# Side-chain changes in a minibinder against a Chitinophaga XRE regulator

The target was an XRE-family transcriptional regulator from Chitinophaga, or possibly one domain of it. Its site was a largely hydrophobic surface of helices and adjoining loops, bordered by charged side chains.

Target sequence: MNIGKAIQTLRTKKNITQKELAEKIGITQTGLSYIETGVKHPSENSLEKIANALGSSVAFIKLASLDLDKDVPQDKRAEFDELFPDFVATMQRLLIN

Starting 85-residue minibinder: SSEVKELLDKLEEYAEKMSKQPPPLRELAPRIRPVIEAVASAEAREDDDDDDDDDLFGDLISSLIFSLLEILYAAIMTFISTLPQ

Backbone model:
């Protein structure tokens, strides 16, 4: 999963700076930068605050973070693609809009 | 709008495919369709009324979409974690 990239993309779409988001959720701008670049994994509490501050949800951020090559076992990937066709494209459309 | 409609069509497709699966995943499918109908109904009303109010209806549509995404996340995690592989 790449939670940091999903957060960065959503924050940028909403025209919110790292400084603004960090202040809104009560952490340092450096701490948020570590989260967005994947250096640090956000706590569940931090993720909830981030989602609320961005007008989103933890579930959406987690869905947008899925890395199908890593998060779906190789032996289930074909079945995943049949069940959820165009999943990555669909999630990216939501993340941008 | 057309983007929300395309999303709802895709989510409906996922629900249909889930309904043909073994019980843990199949049981999540009927939770999706009523929320899809609620989003479609709310969006149609928003298009019909331009003076909207607007912040409440926008919040409602967003809340309903996030509910759909919560169910979808549960479905994906159920699929990934199902013991028979």
């Amino acid at each position: 999963m790449n939670i940091g990239k999903a957060i960065q993309t959503l924050r940028t779409k909403k025209n919110i700076t790292q400084k603004e988001l960090a202040e809104k959720i009560g952490i340092t701008q450096t701490g948020l930068s570590y989260i967005e670049t994947g250096v640090k994994h956000p706590s569940e509490n931090s993720l909830e605050k981030i989602a609320n501050a961005l007008g989103s949800s933890v579930a959406f951020i987690k869905l947008a973070s899925l890395d199908l090559d890593k998060d779906v076992p190789q032996d289930k990937r074909a079945e995943f693609d049949e069940l959820f066709p165009d999943f990555v494209a669909t999630m990216q459309r939501l993340l941008i809009n | 709008s057309s983007e929300v409609k395309e999303l709802l069509d895709k989510l409906e497709e996922y629900a249909e495919k889930m309904s043909k699966q073994p019980p843990p995943l199949r049981e999540l499918a009927p939770r999706i369709r009523p929320v899809i109908e609620a989003v479609a109904s709310a969006e149609a009303r928003e298009d019909d009324d331009d003076d909207d109010d607007d912040d409440l209806f926008g919040d409602l549509i967003s809340s309903l979409i996030f509910s759909l995404l919560e169910i979808l996340y549960a479905a994906i995690m159920t699929f990934i974690s199902t013991l028979p592989q």

All structures and binding effects described here were inferred by computation, and none was measured.

At the outset, the binder's first helix lay along the target from Glu82 to Leu94. Its third helix covered target Phe60, Leu63, Phe80 and Phe84 and reached the loop carrying Lys76. Each variant was made from the best design so far, called the template.

## Y14I and P30K

Together, Y14I and P30K left predicted affinity about the same, and neither was kept. Binder Tyr14, in the first helix, had rested on target Phe84 and Pro85 and hydrogen-bonded to the Pro85 backbone. Isoleucine retained only Phe84, while binder Lys10 left target Thr90. A new contact between binder Ile80 and target Val72 may have compensated. Position 30, in the binder's second helix, had no lasting contact either way.

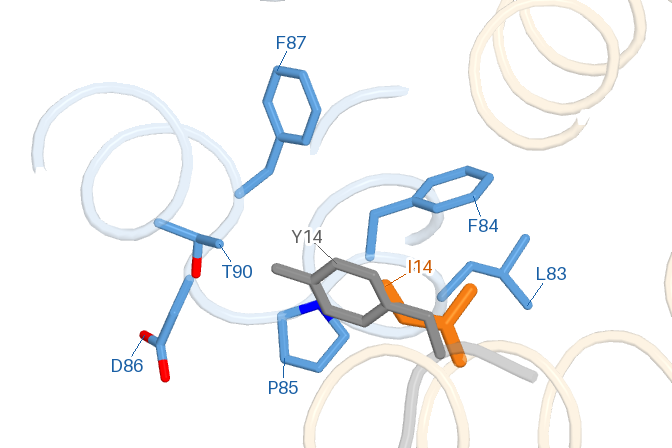
Y14I near target Phe84 and Pro85, with the old side chain gray, the new one orange and target residues blue. Only one of the repeated predictions is pictured each time, with dashes for its possible hydrogen bonds; a bond that most other predictions lack is treated as absent in the text.

## Q21R and L69V

The calculation favored Q21R with L69V, and this variant became the template. In a binder loop, Arg21 preserved glutamine's contact with target Leu83 and added a salt bridge to Glu79. On the third helix, Val69 still met target Phe60 and Leu63 and also touched Ala59 and Leu94, although binder Leu72 lost its packing. Binder Tyr14 gained target Phe87 and Thr90. A long, positive side chain plausibly suited the site's acidic edge, but neither change was tested alone.

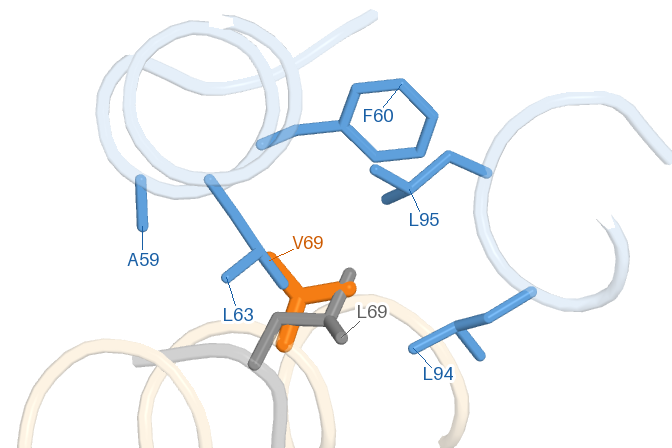
L69V among target Ala59, Phe60, Leu63 and Leu94.

## K17Y and I65V

Predicted affinity decreased sharply with K17Y and I65V. Binder Tyr17 lay against target Glu82, Leu83 and Pro85 but lacked lysine's hydrogen bond to the Glu82 backbone. On the third helix, the shorter Val65 only grazed target Leu94, where isoleucine had packed. Binder Lys10 and Glu13 also lost packing, suggesting a less well seated first helix.

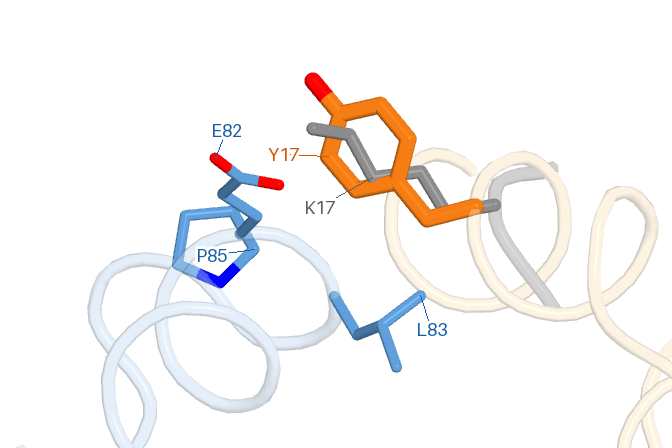
K17Y beside target Glu82, Leu83 and Pro85.

## Y14W and I65Y

The pair Y14W and I65Y was expected to hurt binding. Binder Trp14 kept tyrosine's packing partners and its bond to the target Pro85 backbone, and reached Met91, but gave up a hydrogen bond to Thr90. Binder Tyr65 met target Leu94 as isoleucine had. The lost bond or the added bulk may have outweighed the wider contact.

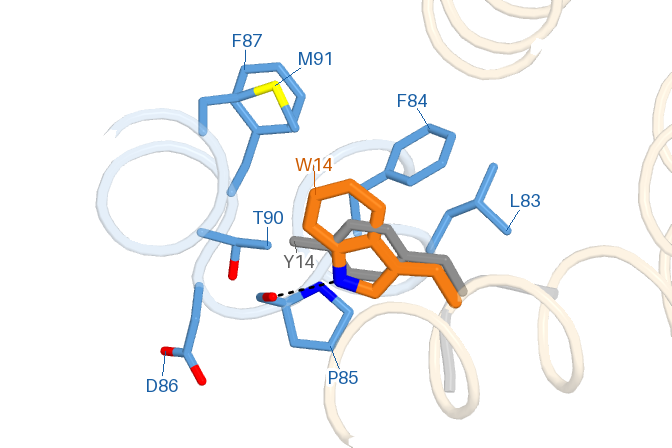
Y14W with target Phe84, Pro85, Phe87, Thr90 and Met91.

## R21E and L68F

R21E combined with L68F was disfavored by the calculation. Binder Glu21 lost both the salt bridge to target Glu79 and the contact with Leu83, consistent with repulsion between like charges. Binder Leu68 had only brushed target Leu94, and phenylalanine found no stable partner. The binder shifted, bringing its Leu25 onto target Phe80 and its Arg26 to target Glu79, while its first helix lost hold of target Arg93 and Leu94.

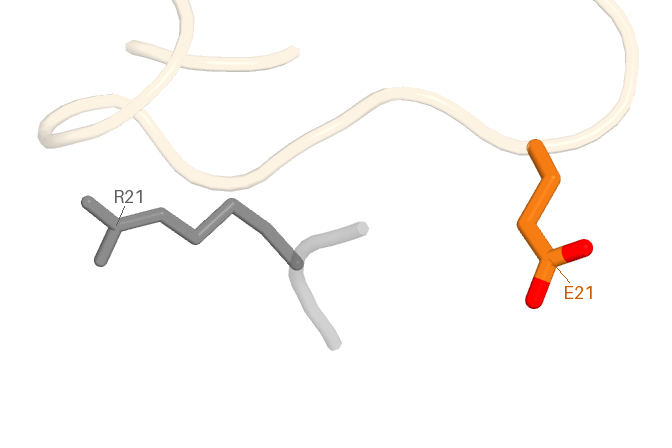
R21E, with the old binder overlaid on the new pose and no target residue near enough to draw.

## L11Y and F66S

With L11Y and F66S, predicted affinity decreased. Binder Phe66 had covered target Ser56, Ser57 and Phe60, and the small, polar serine held none of them. On the first helix, Tyr11 merely skimmed target Thr90 and Leu94. Binder Leu72 regained packing, but Tyr14, Met18 and Ile65 each lost some. Removal of the ring was a likely cause, though not an isolated one.

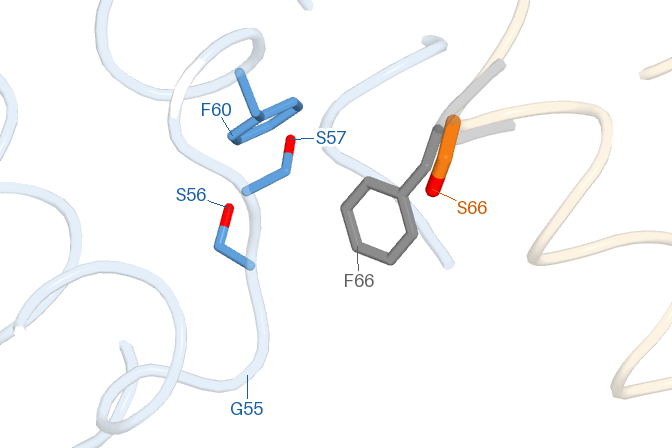
F66S opposite target Gly55, Ser56, Ser57 and Phe60.

## Y14I and Y73D

The calculation strongly disfavored Y14I with Y73D. Binder Ile14 touched target Phe84 and Phe87 but lost the packing and hydrogen bonds at Pro85 and Thr90. On the third helix, Tyr73 had lain against target Met1, Lys62 and Leu63, whereas aspartate met only Ala59. The salt bridge from binder Lys10 to target Asp86 also disappeared. Because Y14I had been tolerated earlier, albeit in a different background, suspicion fell on the short, charged Asp73 facing a mostly nonpolar patch.

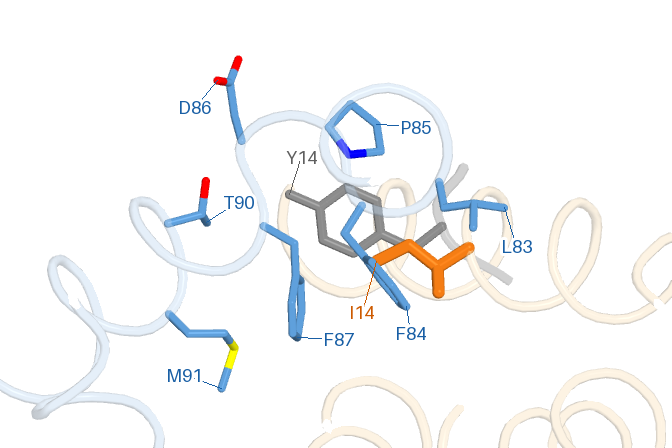
Y14I against target Phe84, Pro85, Phe87 and Thr90.

## L11H and Y14L

Introducing L11H and Y14L lowered predicted affinity. Neither new side chain stayed in contact with the target. Binder Leu11 had been marginal, so losing Tyr14 from the surface around target Pro85 probably mattered more. The binder again moved, with its Leu25 and Arg26 engaging as its Glu6 and Leu7 let go.

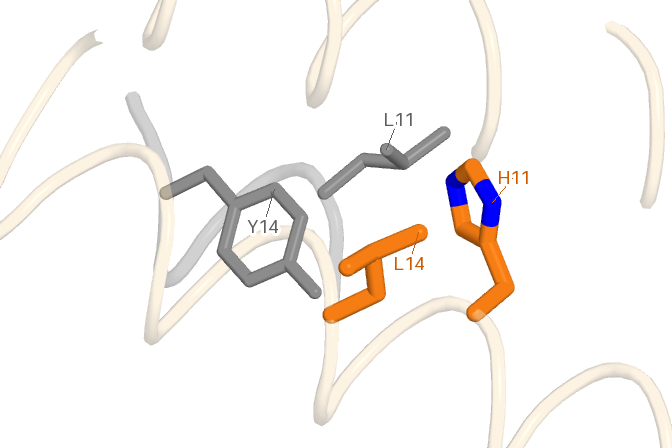
Y14L and L11H, with the old binder superposed on the new pose and no target residue within drawing range.

## V69L and L83P

Predicted affinity increased with V69L and L83P, and both entered the template alongside Arg21. The restored binder Leu69 touched just target Phe60 and Leu63, while neighboring Leu72 recovered target Leu63 and Phe84. Binder Glu3 gained target Asn97, although binder Tyr14 lost target Phe87 and its bond to Thr90.

The binder's own position 83, in its terminal loop, made no steady contact as leucine or proline, so any benefit there was presumably indirect. Since both directions of the swap at position 69 appeared in favored pairs, the choice between leucine and valine remained unsettled.

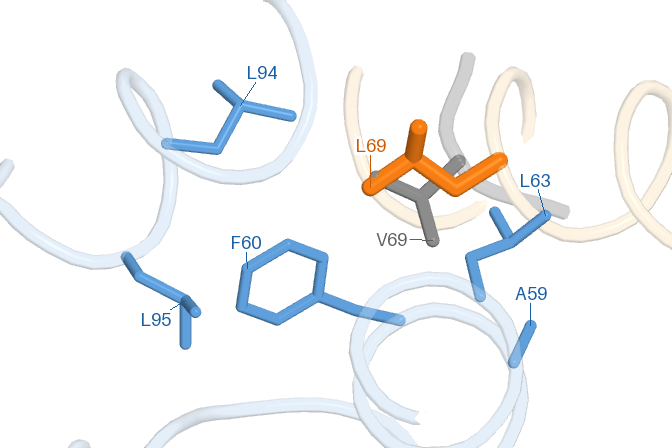
V69L among target Ala59, Phe60, Leu63 and Leu94.

## F66Q and F79N

F66Q and F79N together were expected to hurt binding severely. Binder Phe79, near the end of the third helix, had nestled among target Lys76, Glu79, Phe80 and Leu83. Asparagine touched and hydrogen-bonded to Lys76 alone. Binder Gln66 left target Ser56 and Ser57 and scarcely reached Ala59, and the pose shifted. The polar amides apparently could not replace the broad nonpolar faces of the rings.

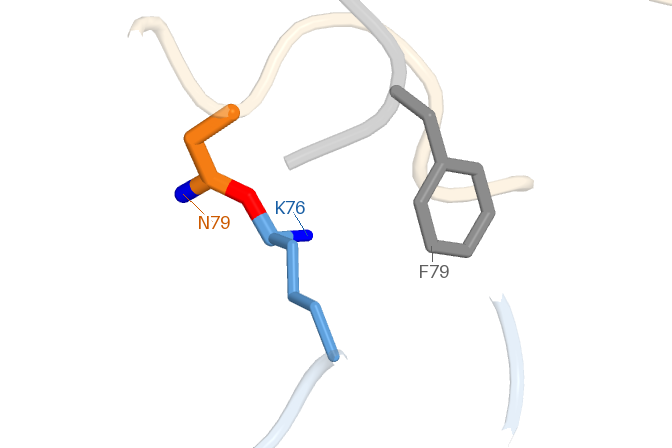
F79N beside target Lys76, with the old binder overlaid on the new pose.

## E13D and F79R

A large decrease in predicted affinity followed E13D and F79R. The binder could not be placed reliably, so there were no new contacts to interpret. Binder Glu13 had only grazed target Pro85, which made the introduction of a charge in place of the well-packed binder Phe79 the likelier cause.

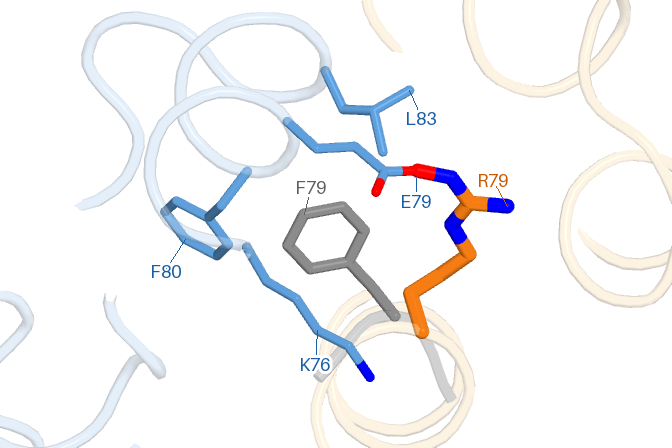
F79R with target Lys76, Glu79, Phe80 and Leu83.

## K10Q and F79H

The variant carrying K10Q and F79H was disfavored by the calculation. Binder Gln10 stayed against target Thr90 but exchanged lysine's salt bridge to Asp86 for a hydrogen bond to the Pro85 backbone. Binder His79 kept all of phenylalanine's partners and added a hydrogen bond to the target Lys76 backbone. The new bonds seemingly did not repay the lost charge pair, the more polar ring, or both.

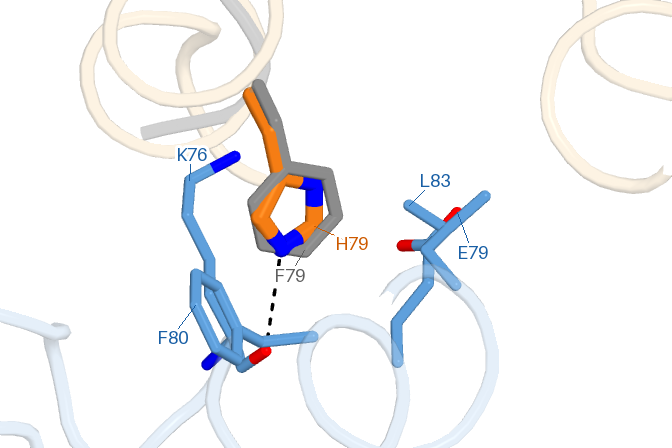
F79H amid target Lys76, Glu79, Phe80 and Leu83.

## L7R and I80V

Pairing L7R with I80V reduced predicted affinity. Binder Leu7 had made a hydrophobic contact with target Leu94, which arginine did not maintain. On the third helix, Val80 kept target Pro73 and gained Val72 but lost a backbone hydrogen bond to Lys76. The binder slid into the pose using its Leu25 and Arg26, breaking its salt bridges to target Arg93 and Asp86.

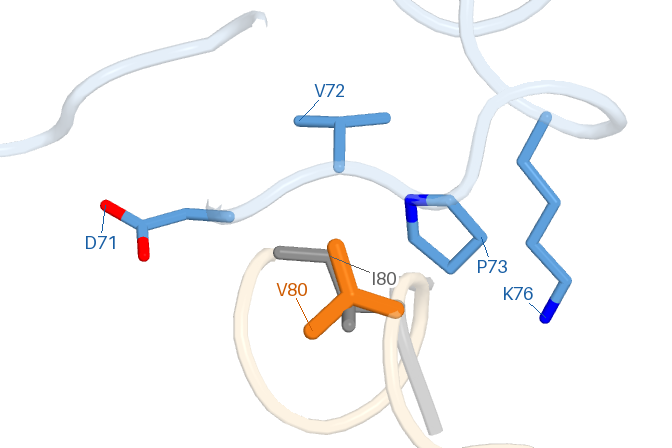
I80V near target Asp71, Val72, Pro73 and Lys76.

## L7R and E13V

L7R with E13V was also expected to hurt. Neither binder Arg7 nor Val13 held a target contact, and the same shift broke the same salt bridges. This recurrence with a different companion change pointed to L7R, probably because a charged group was a poor match for target Leu94.

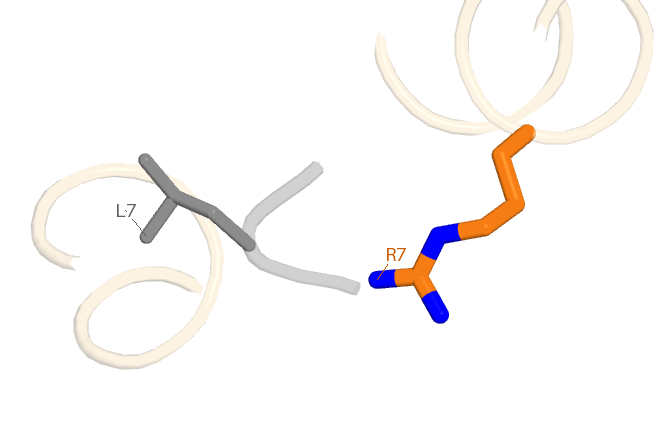
L7R, with the old binder laid over the new pose and no target residue close enough to show.

## L25I and F79M

The calculation disfavored L25I with F79M. Binder Leu25, in the second helix, had touched target Leu83, and isoleucine did not. Binder Lys17 also lost its bond to the target Glu82 backbone. Binder Met79 preserved phenylalanine's contacts, so any cost of trading a rigid ring for a flexible chain was not evident from them.

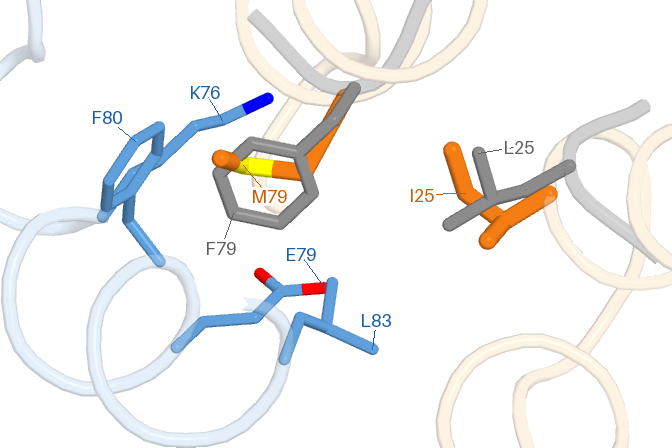
F79M and L25I around target Lys76, Glu79, Phe80 and Leu83.

## K10G and K17F

Predicted affinity fell with K10G and K17F. Binder Lys10 had paired with target Asp86, and binder Lys17 had bonded to the target Glu82 backbone. Neither replacement engaged the target, and the binder again shifted onto its Leu25 and Arg26. Neither glycine nor phenylalanine offered lysine's charged amino group, and glycine may also have loosened the first helix.

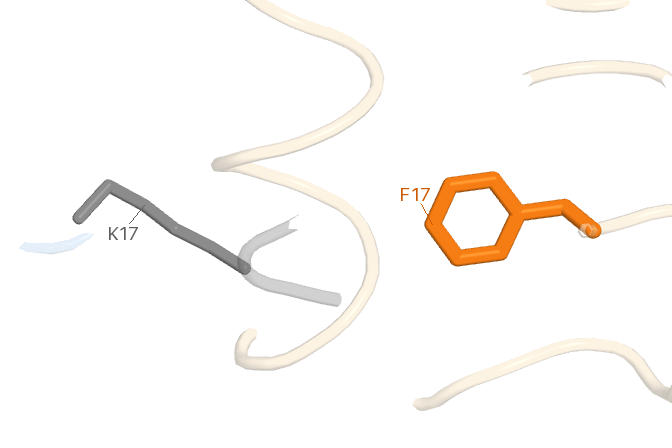
K17F, with the old binder superposed on the new pose and no target residue near enough to appear.

## E3L and Y73H

E3L and Y73H were expected to help binding, and both were kept. Near the start of the first helix, binder Glu3 had touched target Asn97, whereas leucine settled against Arg93 and Leu94. Binder His73 met target Lys62 and Leu63 just as tyrosine had. Added nonpolar packing beside binder Leu7 was a plausible explanation, although the two changes were not separated.

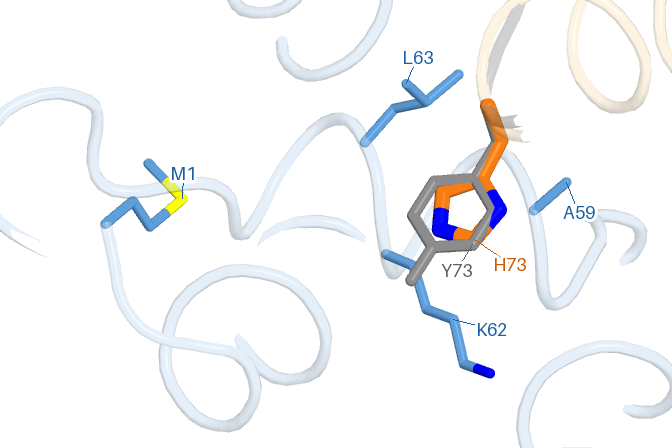
Y73H beside target Met1, Ala59, Lys62 and Leu63.

## The resulting design and the target's preferences

This last variant was the best overall, and the calculation strongly favored it over the starting design. It carried E3L, Q21R, Y73H and L83P, with position 69 back at leucine, and its interface was predicted with confidence.

Final sequence: SSLVKELLDKLEEYAEKMSKRPPPLRELAPRIRPVIEAVASAEAREDDDDDDDDDLFGDLISSLIFSLLEILHAAIMTFISTPPQ

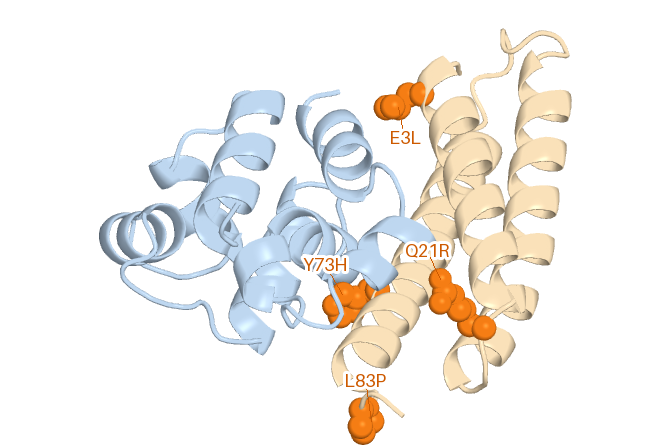
The final complex, with the target pale blue, the binder pale orange and side chains that differ from the start as orange spheres.

The predictions favored a largely hydrophobic third helix, with binder Leu69, Leu72 and Ile76 covering target Phe60, Leu63, Phe80 and Phe84. Around them, the best designs held phenylalanine at binder positions 66 and 79 and a tyrosine or histidine ring at 73. On the first helix, they placed leucines at 3 and 7 against target Leu94 and tyrosine at 14 against target Phe84 and Pro85, though isoleucine was once tolerated there. At the rim, the favored pattern was complementary charge: binder Glu6 with target Arg93, Lys10 with target Asp86, and Arg21 with target Glu79, with binder Lys17 and Leu25 resting on target Leu83.

Because changes came in pairs, each single-position preference remained an inference. With that caution, the predictions argued against acidic residues at binder positions 21 and 73, arginine at 7, removal of the lysines at 10 and 17, and polar replacements for the phenylalanines at 66 and 79. Larger aromatic side chains along the first helix brought no predicted gain, and every variant that traded first-helix contacts for the shifted pose on Leu25 and Arg26 was disfavored.